# Side-chain changes in a minibinder against a Rho-binding antiterminator

The target is the Rho-binding antiterminator from Xanthomonadales.

Target sequence: MAGMVLKHLYHARGSDGNDYEIHVYVEPASHENAHIERLAKVCLADGGELEVLSKRHYRIVASGVTLEAHDADAI

Starting binder: SRKRRARRKIERLLDQTKRLFSQVSDEEAKRELNFLMYNLQFLLEKLDGVGDGVRSNYDRAVLGDIENLAREIRRDFERIRRRFQ

Nothing here is measured: every structure and every outcome is a computed prediction.

## 1. L69->P

The binder's L69, on helix 3, rests against target loop residues N33 and I36. The L69->P variant is expected to bind less tightly than the running best, here the starting design. The model cannot place it reliably, perhaps because proline, lacking a backbone NH, disturbs the helix.

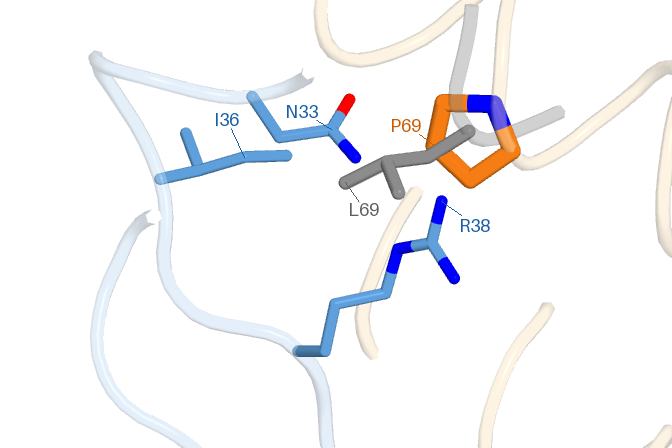
L69->P, with the old side chain gray, the new one orange, and target residues N33, I36 and R38 blue. Throughout, dashed lines are the polar contacts of just the one model drawn; a bond that most other predictions lack is treated as absent in the text.

## 2. D65->F

D65, on binder helix 3, nestles against target N33, H35 and I36, hydrogen bonding to the A34 and H35 backbone and the H35 side chain. D65->F comes out as probably looser than the running best in the prediction. Its placement is uncertain, but phenylalanine cannot make those hydrogen bonds, which likely anchor the loop.

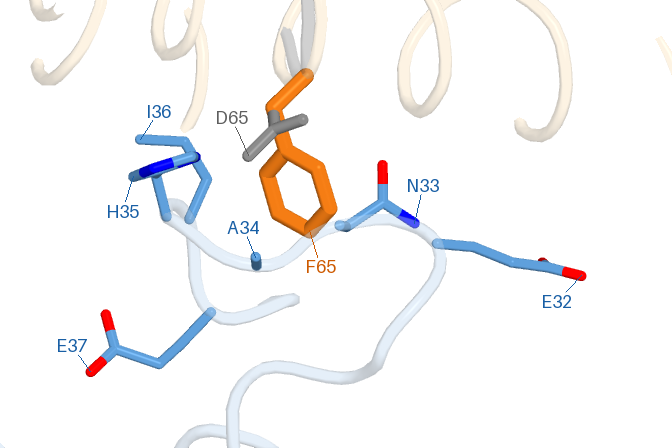
D65->F laid onto the earlier design's pose, with target residues E32 through E37.

## 3. Q41->Y

On binder helix 2, Q41 only grazes target V52, S54, K55 and I75. In the Q41->Y variant, the predicted interaction is greatly strengthened. The tyrosine lies against target V52, S54 and K55 and hydrogen bonds to the K55 backbone, although binder Y38 loses touch with target L39. The broad, rigid ring probably covers a surface that glutamine leaves mostly open. This candidate becomes the running best.

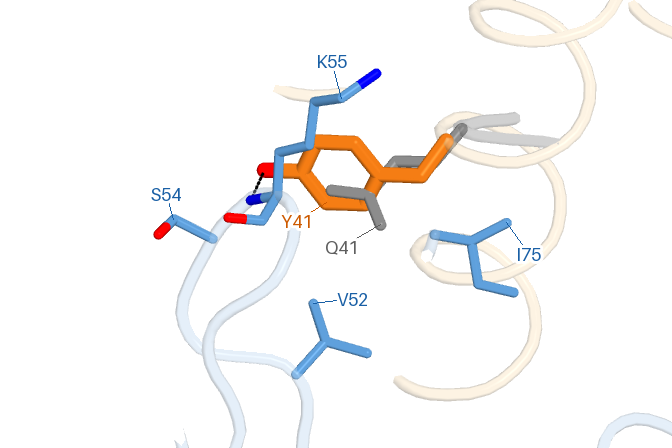
Q41->Y beside target V52, S54, K55 and I75.

## 4. F42->V

Next along helix 2, F42 contacts L39 on a target strand. By prediction, the F42->V variant should bind far less tightly than the running best. Valine touches target L39 and I75, and binder Y38, N39 and L43 gain contacts, but Y41 loses its backbone hydrogen bond and A61 leaves target H35. That exchange hardly explains so large a drop; possibly the helix seats differently without the ring's bulk.

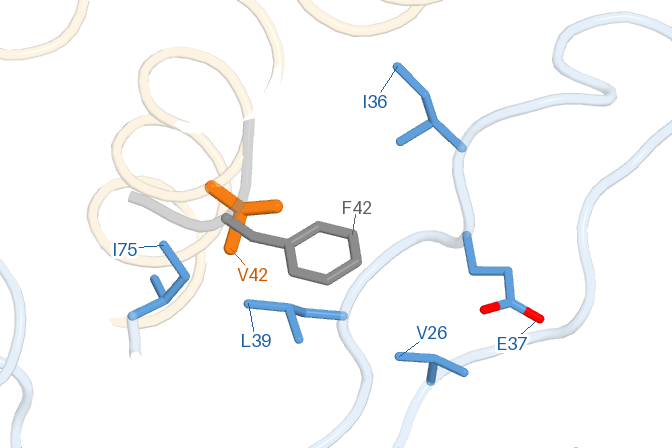
F42->V among target V26, I36, E37, L39 and I75.

## 5. F42->K

This change puts lysine where binder F42 meets target L39. F42->K is computed to be much looser than the running best. No dependable arrangement of the complex emerges. A charge is probably costly on this greasy patch, and together with the valine result, this suggests a need for both bulk and nonpolar character.

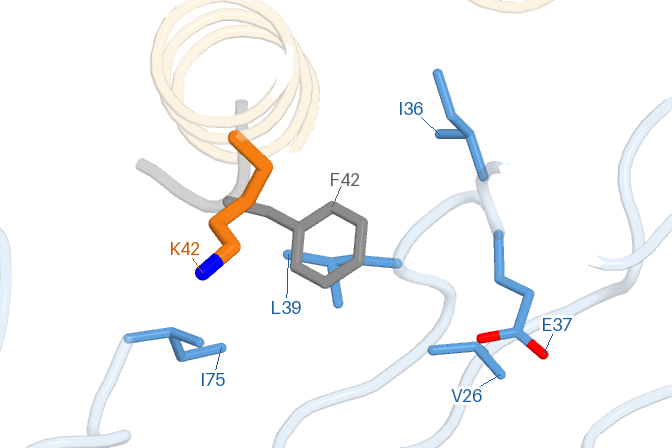
F42->K among target V26, I36, E37, L39 and I75.

## 6. L69->V

Binder L69, against target N33 and I36, now becomes a shorter hydrophobic residue. In the L69->V variant, the modelled interaction is strengthened. Valine keeps those neighbors and adds target R38. Elsewhere, binder K46 pairs with target E37, E72 hydrogen bonds to target N33, and Y38 regains target L39. A compact side chain may let the loop settle closer, provided it leaves the helix intact, as proline probably does not. The change is carried forward.

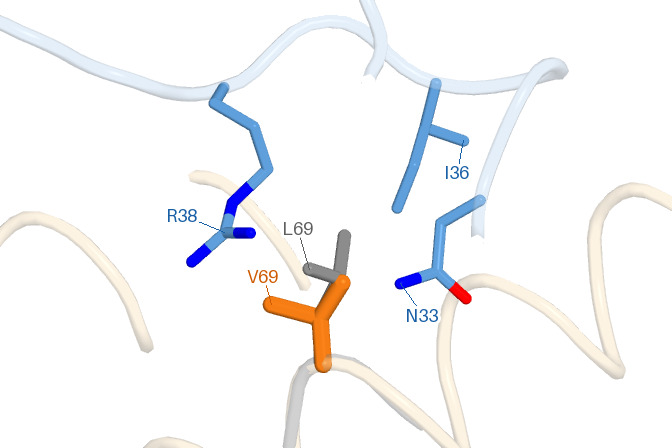
L69->V beside target N33, I36 and R38.

## 7. E45->N

E45, on binder helix 2, forms a salt bridge with target K55 and also touches target D73. The E45->N variant is expected to bind more tightly than the running best. Asparagine hydrogen bonds to target K55 and the A74 backbone, while the contacts just gained by binder Y38 and E72 lapse. A neutral amide plausibly suits this mixed surface, engaging the lysine without putting a negative charge beside the aspartate. N45 joins the running best.

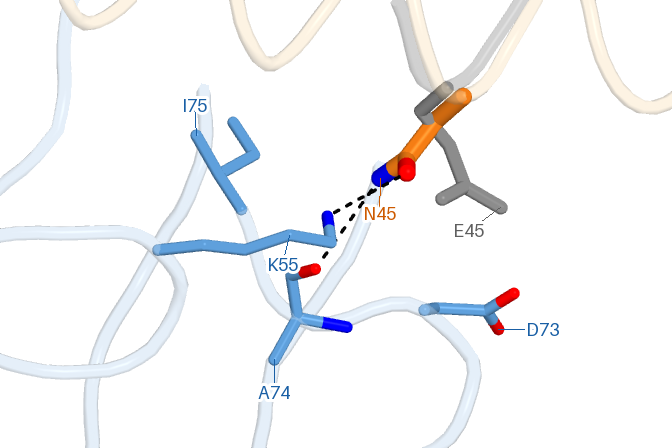
E45->N with target K55, D73, A74 and I75.

## 8. K46->R

K46, also on binder helix 2, pairs with target E37 but sits near the like charge of target K7. K46->R is probably indistinguishable from the running best in predicted binding. Arginine leans on target I36 without the salt bridge, and binder R31 picks up target E49. Losing an attraction and a repulsion together may be an even trade. K46 stays.

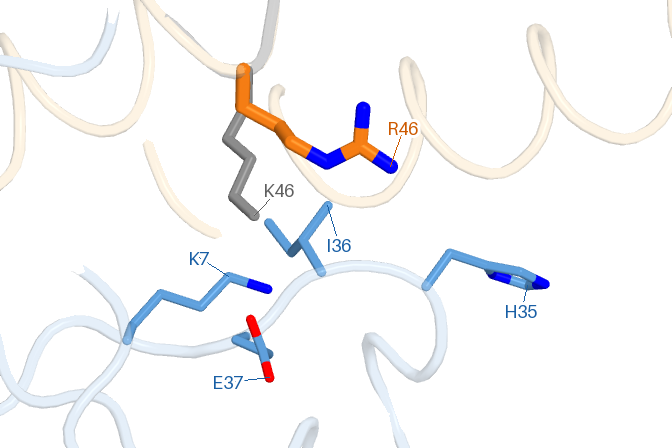
K46->R near target K7, H35, I36 and E37.

## 9. M37->L

M37, on binder helix 2, touches the target's strand residue V52. In the M37->L variant, the predicted interaction is preserved. Leucine makes the same contact, and binder E72 recovers its hydrogen bond to target N33. One medium-sized nonpolar side chain apparently stands in for another, and the running best is unchanged.

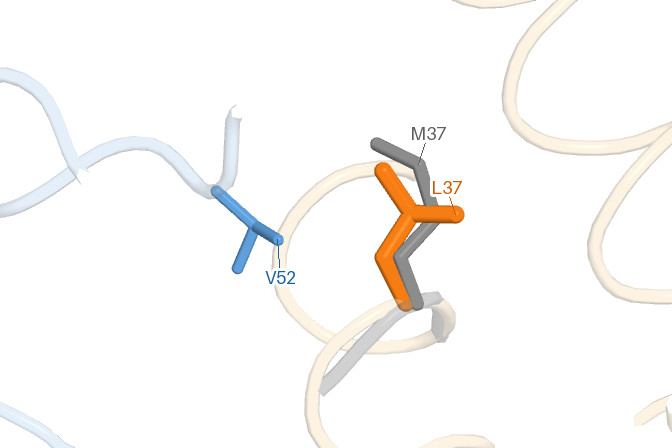
M37->L beside target V52.

## 10. M37->I

Here the methionine against target V52 gives way to a beta-branched residue. The M37->I variant is expected to bind about as well as the running best. Isoleucine also reaches target V52, and binder R31 gains target E49. This contact seems indifferent to the exact shape of the side chain. M37 remains.

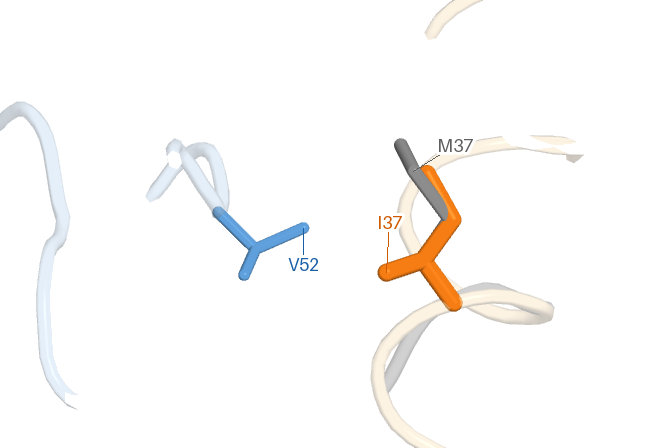
M37->I beside target V52.

## 11. N34->E

N34, on binder helix 2, hydrogen bonds to the backbone of target L50 and V52 and lies against target E51. The prediction marks N34->E as much looser than the running best. Glutamate touches target E51 and V52, but the hydrogen bonds are gone and its charge sits close to that of E51. Binder F21, Y41 and F42 lose contacts too. An amide can both donate and accept at a strand edge, whereas a carboxylate only accepts, and repulsion probably adds to the cost.

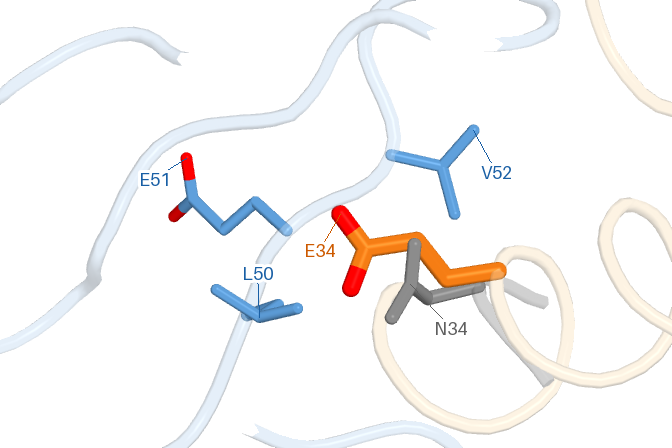
N34->E along target L50, E51 and V52.

## 12. N39->D

The binder's N39, on helix 2, rests on the target's L39. In the N39->D variant, the computed interaction is essentially unchanged. Aspartate keeps that contact and forms a salt bridge with target R38, while binder K46 reaches target I36 and E72 bonds to target N33. The extra contacts bring no clear benefit, perhaps because stripping water from the short carboxylate offsets them. The change is not kept.

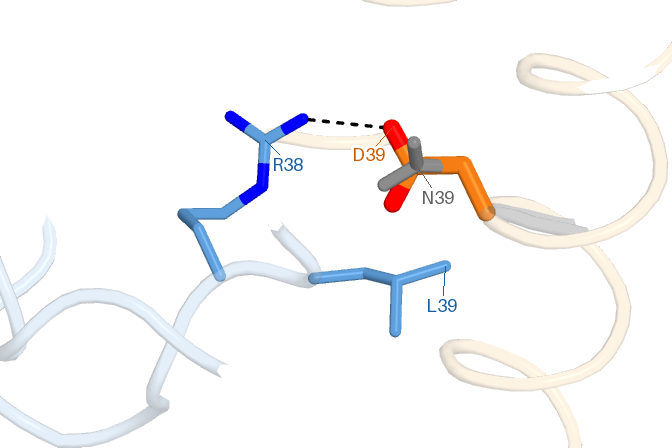
N39->D with target R38 and L39.

## 13. K46->Y

An aromatic ring replaces binder K46, which pairs with target E37 near target K7. The K46->Y variant should, by prediction, bind about as well as the running best. Tyrosine lies against target I36 and E37 and hydrogen bonds to the E37 side chain and backbone, but binder N45 loses its bond to target A74. Gains and losses appear to cancel, and lysine stays.

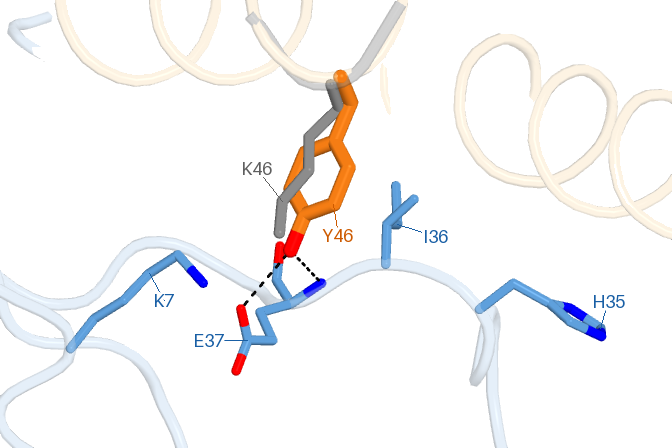
K46->Y near target K7, H35, I36 and E37.

## 14. Y41->E

Binder Y41 now covers target V52, S54, K55 and I75 and hydrogen bonds to the K55 backbone. Y41->E is modelled as far looser than the running best. Glutamate touches only target K55. Binder Y38 regains target L39, while E72 comes near the like charge of target E32. As with glutamine, a flexible polar chain seems unable to supply the ring's broad contact.

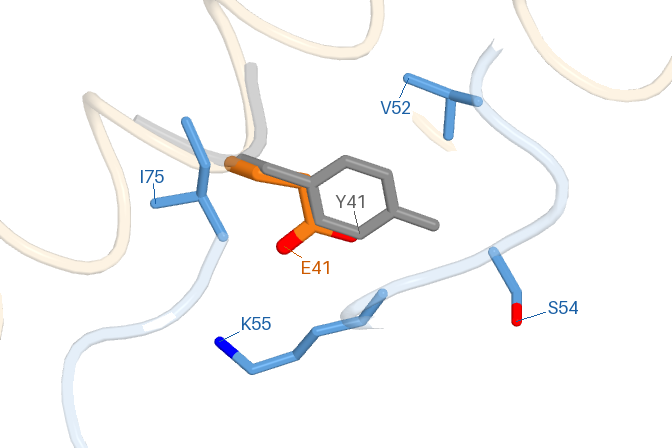
Y41->E beside target V52, S54, K55 and I75.

## 15. Y58->N

The binder's Y58, on helix 3, leans on target H35. In the Y58->N variant, the predicted interaction holds at about the same level. Asparagine makes no lasting contact with the target, so the ring's contribution is probably small. The running best keeps its tyrosine.

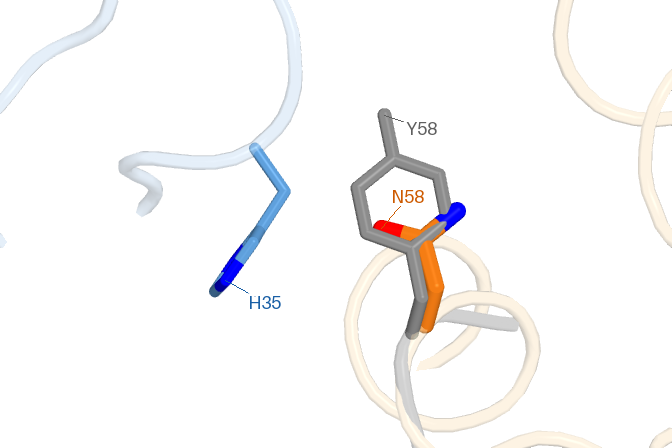
Binder Y58->N near target H35.

## 16. Y58->H

Histidine offers a smaller ring where binder Y58 meets target H35. The Y58->H variant is expected to bind about as tightly as the running best. It too has no persistent target contact, which supports reading this position as peripheral. It is not carried forward.

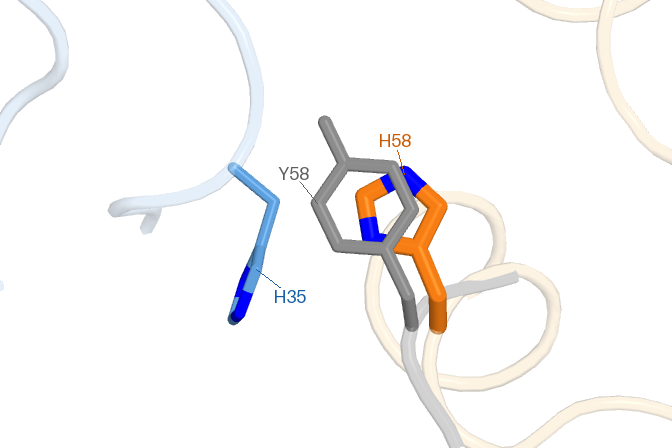
Binder Y58->H near target H35.

## 17. K46->N

This change shortens and neutralizes binder K46, the partner of target E37 and neighbor of target K7. K46->N looks about level with the running best in the prediction. Asparagine simply touches target I36. With arginine, tyrosine and asparagine all tolerated, the salt bridge seems to add little overall. K46 is retained.

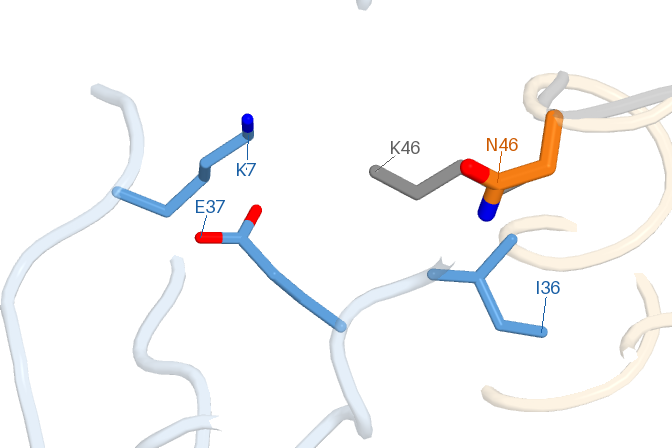
K46->N near target K7, I36 and E37.

## 18. N34->V

Valine replaces binder N34, which touches target E51 and bonds to the backbone of target L50 and V52. In the N34->V variant, the modelled interaction is greatly weakened. Valine still touches target E51 and binder R31 gains target E49, but the hydrogen bonds vanish. Since a neutral replacement also does badly, the missing amide is the likely common cause here and with glutamate.

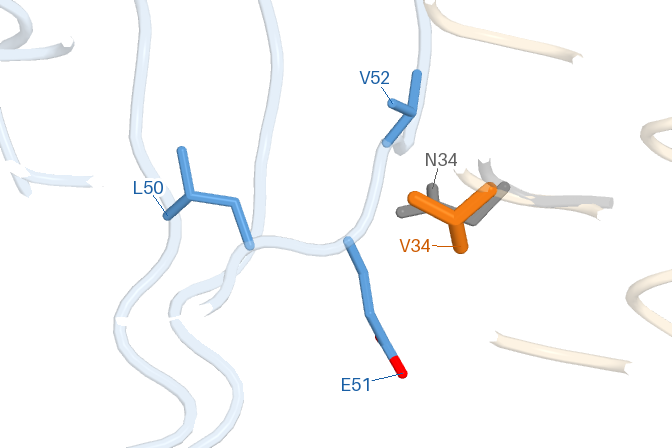
N34->V along target L50, E51 and V52.

## 19. N39->E

Binder N39, still resting on target L39, becomes the longer of the acidic residues. The N39->E variant is predicted to bind more tightly than the running best. Glutamate keeps that contact and forms a salt bridge with target R38. Binder Y38 gains target L39 and L50, while N34 settles against target V52 and gives up its bond to the L50 backbone. Aspartate makes the same bridge without a clear gain, so the extra length probably matters, allowing better geometry or better seating of the helix. The change is kept.

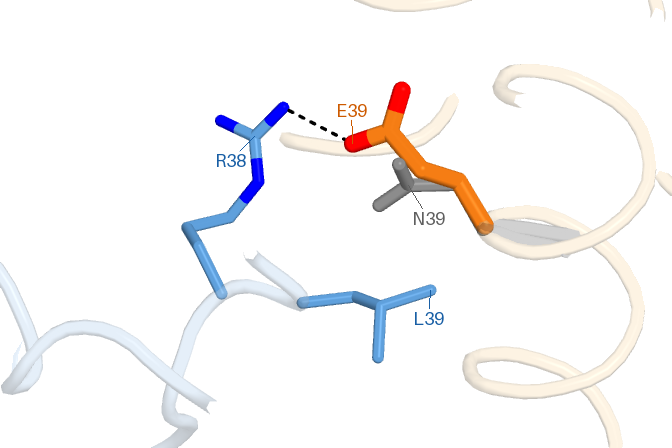
N39->E with target R38 and L39.

## The best design and what this target wants

The best design overall combines Q41->Y, L69->V, E45->N and N39->E. It is predicted to bind far more tightly than the start, with a confidently modelled interface.

Final binder: SRKRRARRKIERLLDQTKRLFSQVSDEEAKRELNFLMYELYFLLNKLDGVGDGVRSNYDRAVLGDIENVAREIRRDFERIRRRFQ

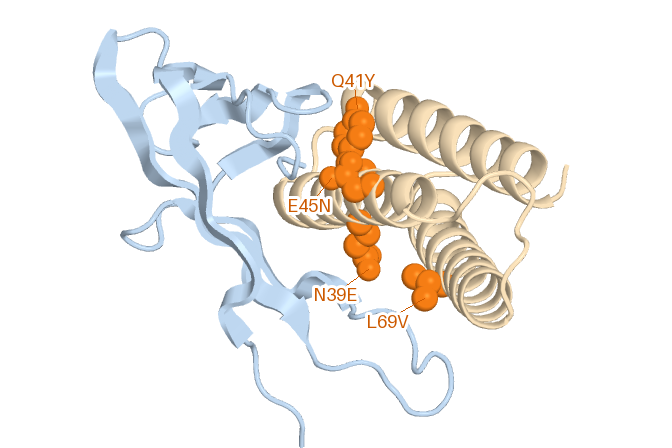
The final complex, with the target pale blue, the binder pale orange, and side chains that differ from the start as orange spheres.

The predictions favor a helix 2 that lays large rings on the target's strands: tyrosine at binder position 41, over target V52, S54, K55 and I75, and phenylalanine at 42, against target V26, L39 and I75. Binder F35 and Y38 extend this surface, though no candidate tests them. Around that core, the favored polar residues are asparagine at 34 for the target's strand backbone, asparagine at 45 for target K55 and A74, and glutamate at 39 for target R38.

On helix 3, the predictions favor aspartate at 65, to hold the target loop at A34 and H35, and a compact valine at 69. Binder positions 37, 46 and 58 tolerate every change tried, although only nonpolar ones are tested at 37.

The predictions disfavor a small or charged residue at 42, an acid or glutamine at 41, loss of the amide at 34, phenylalanine at 65, and proline at 69.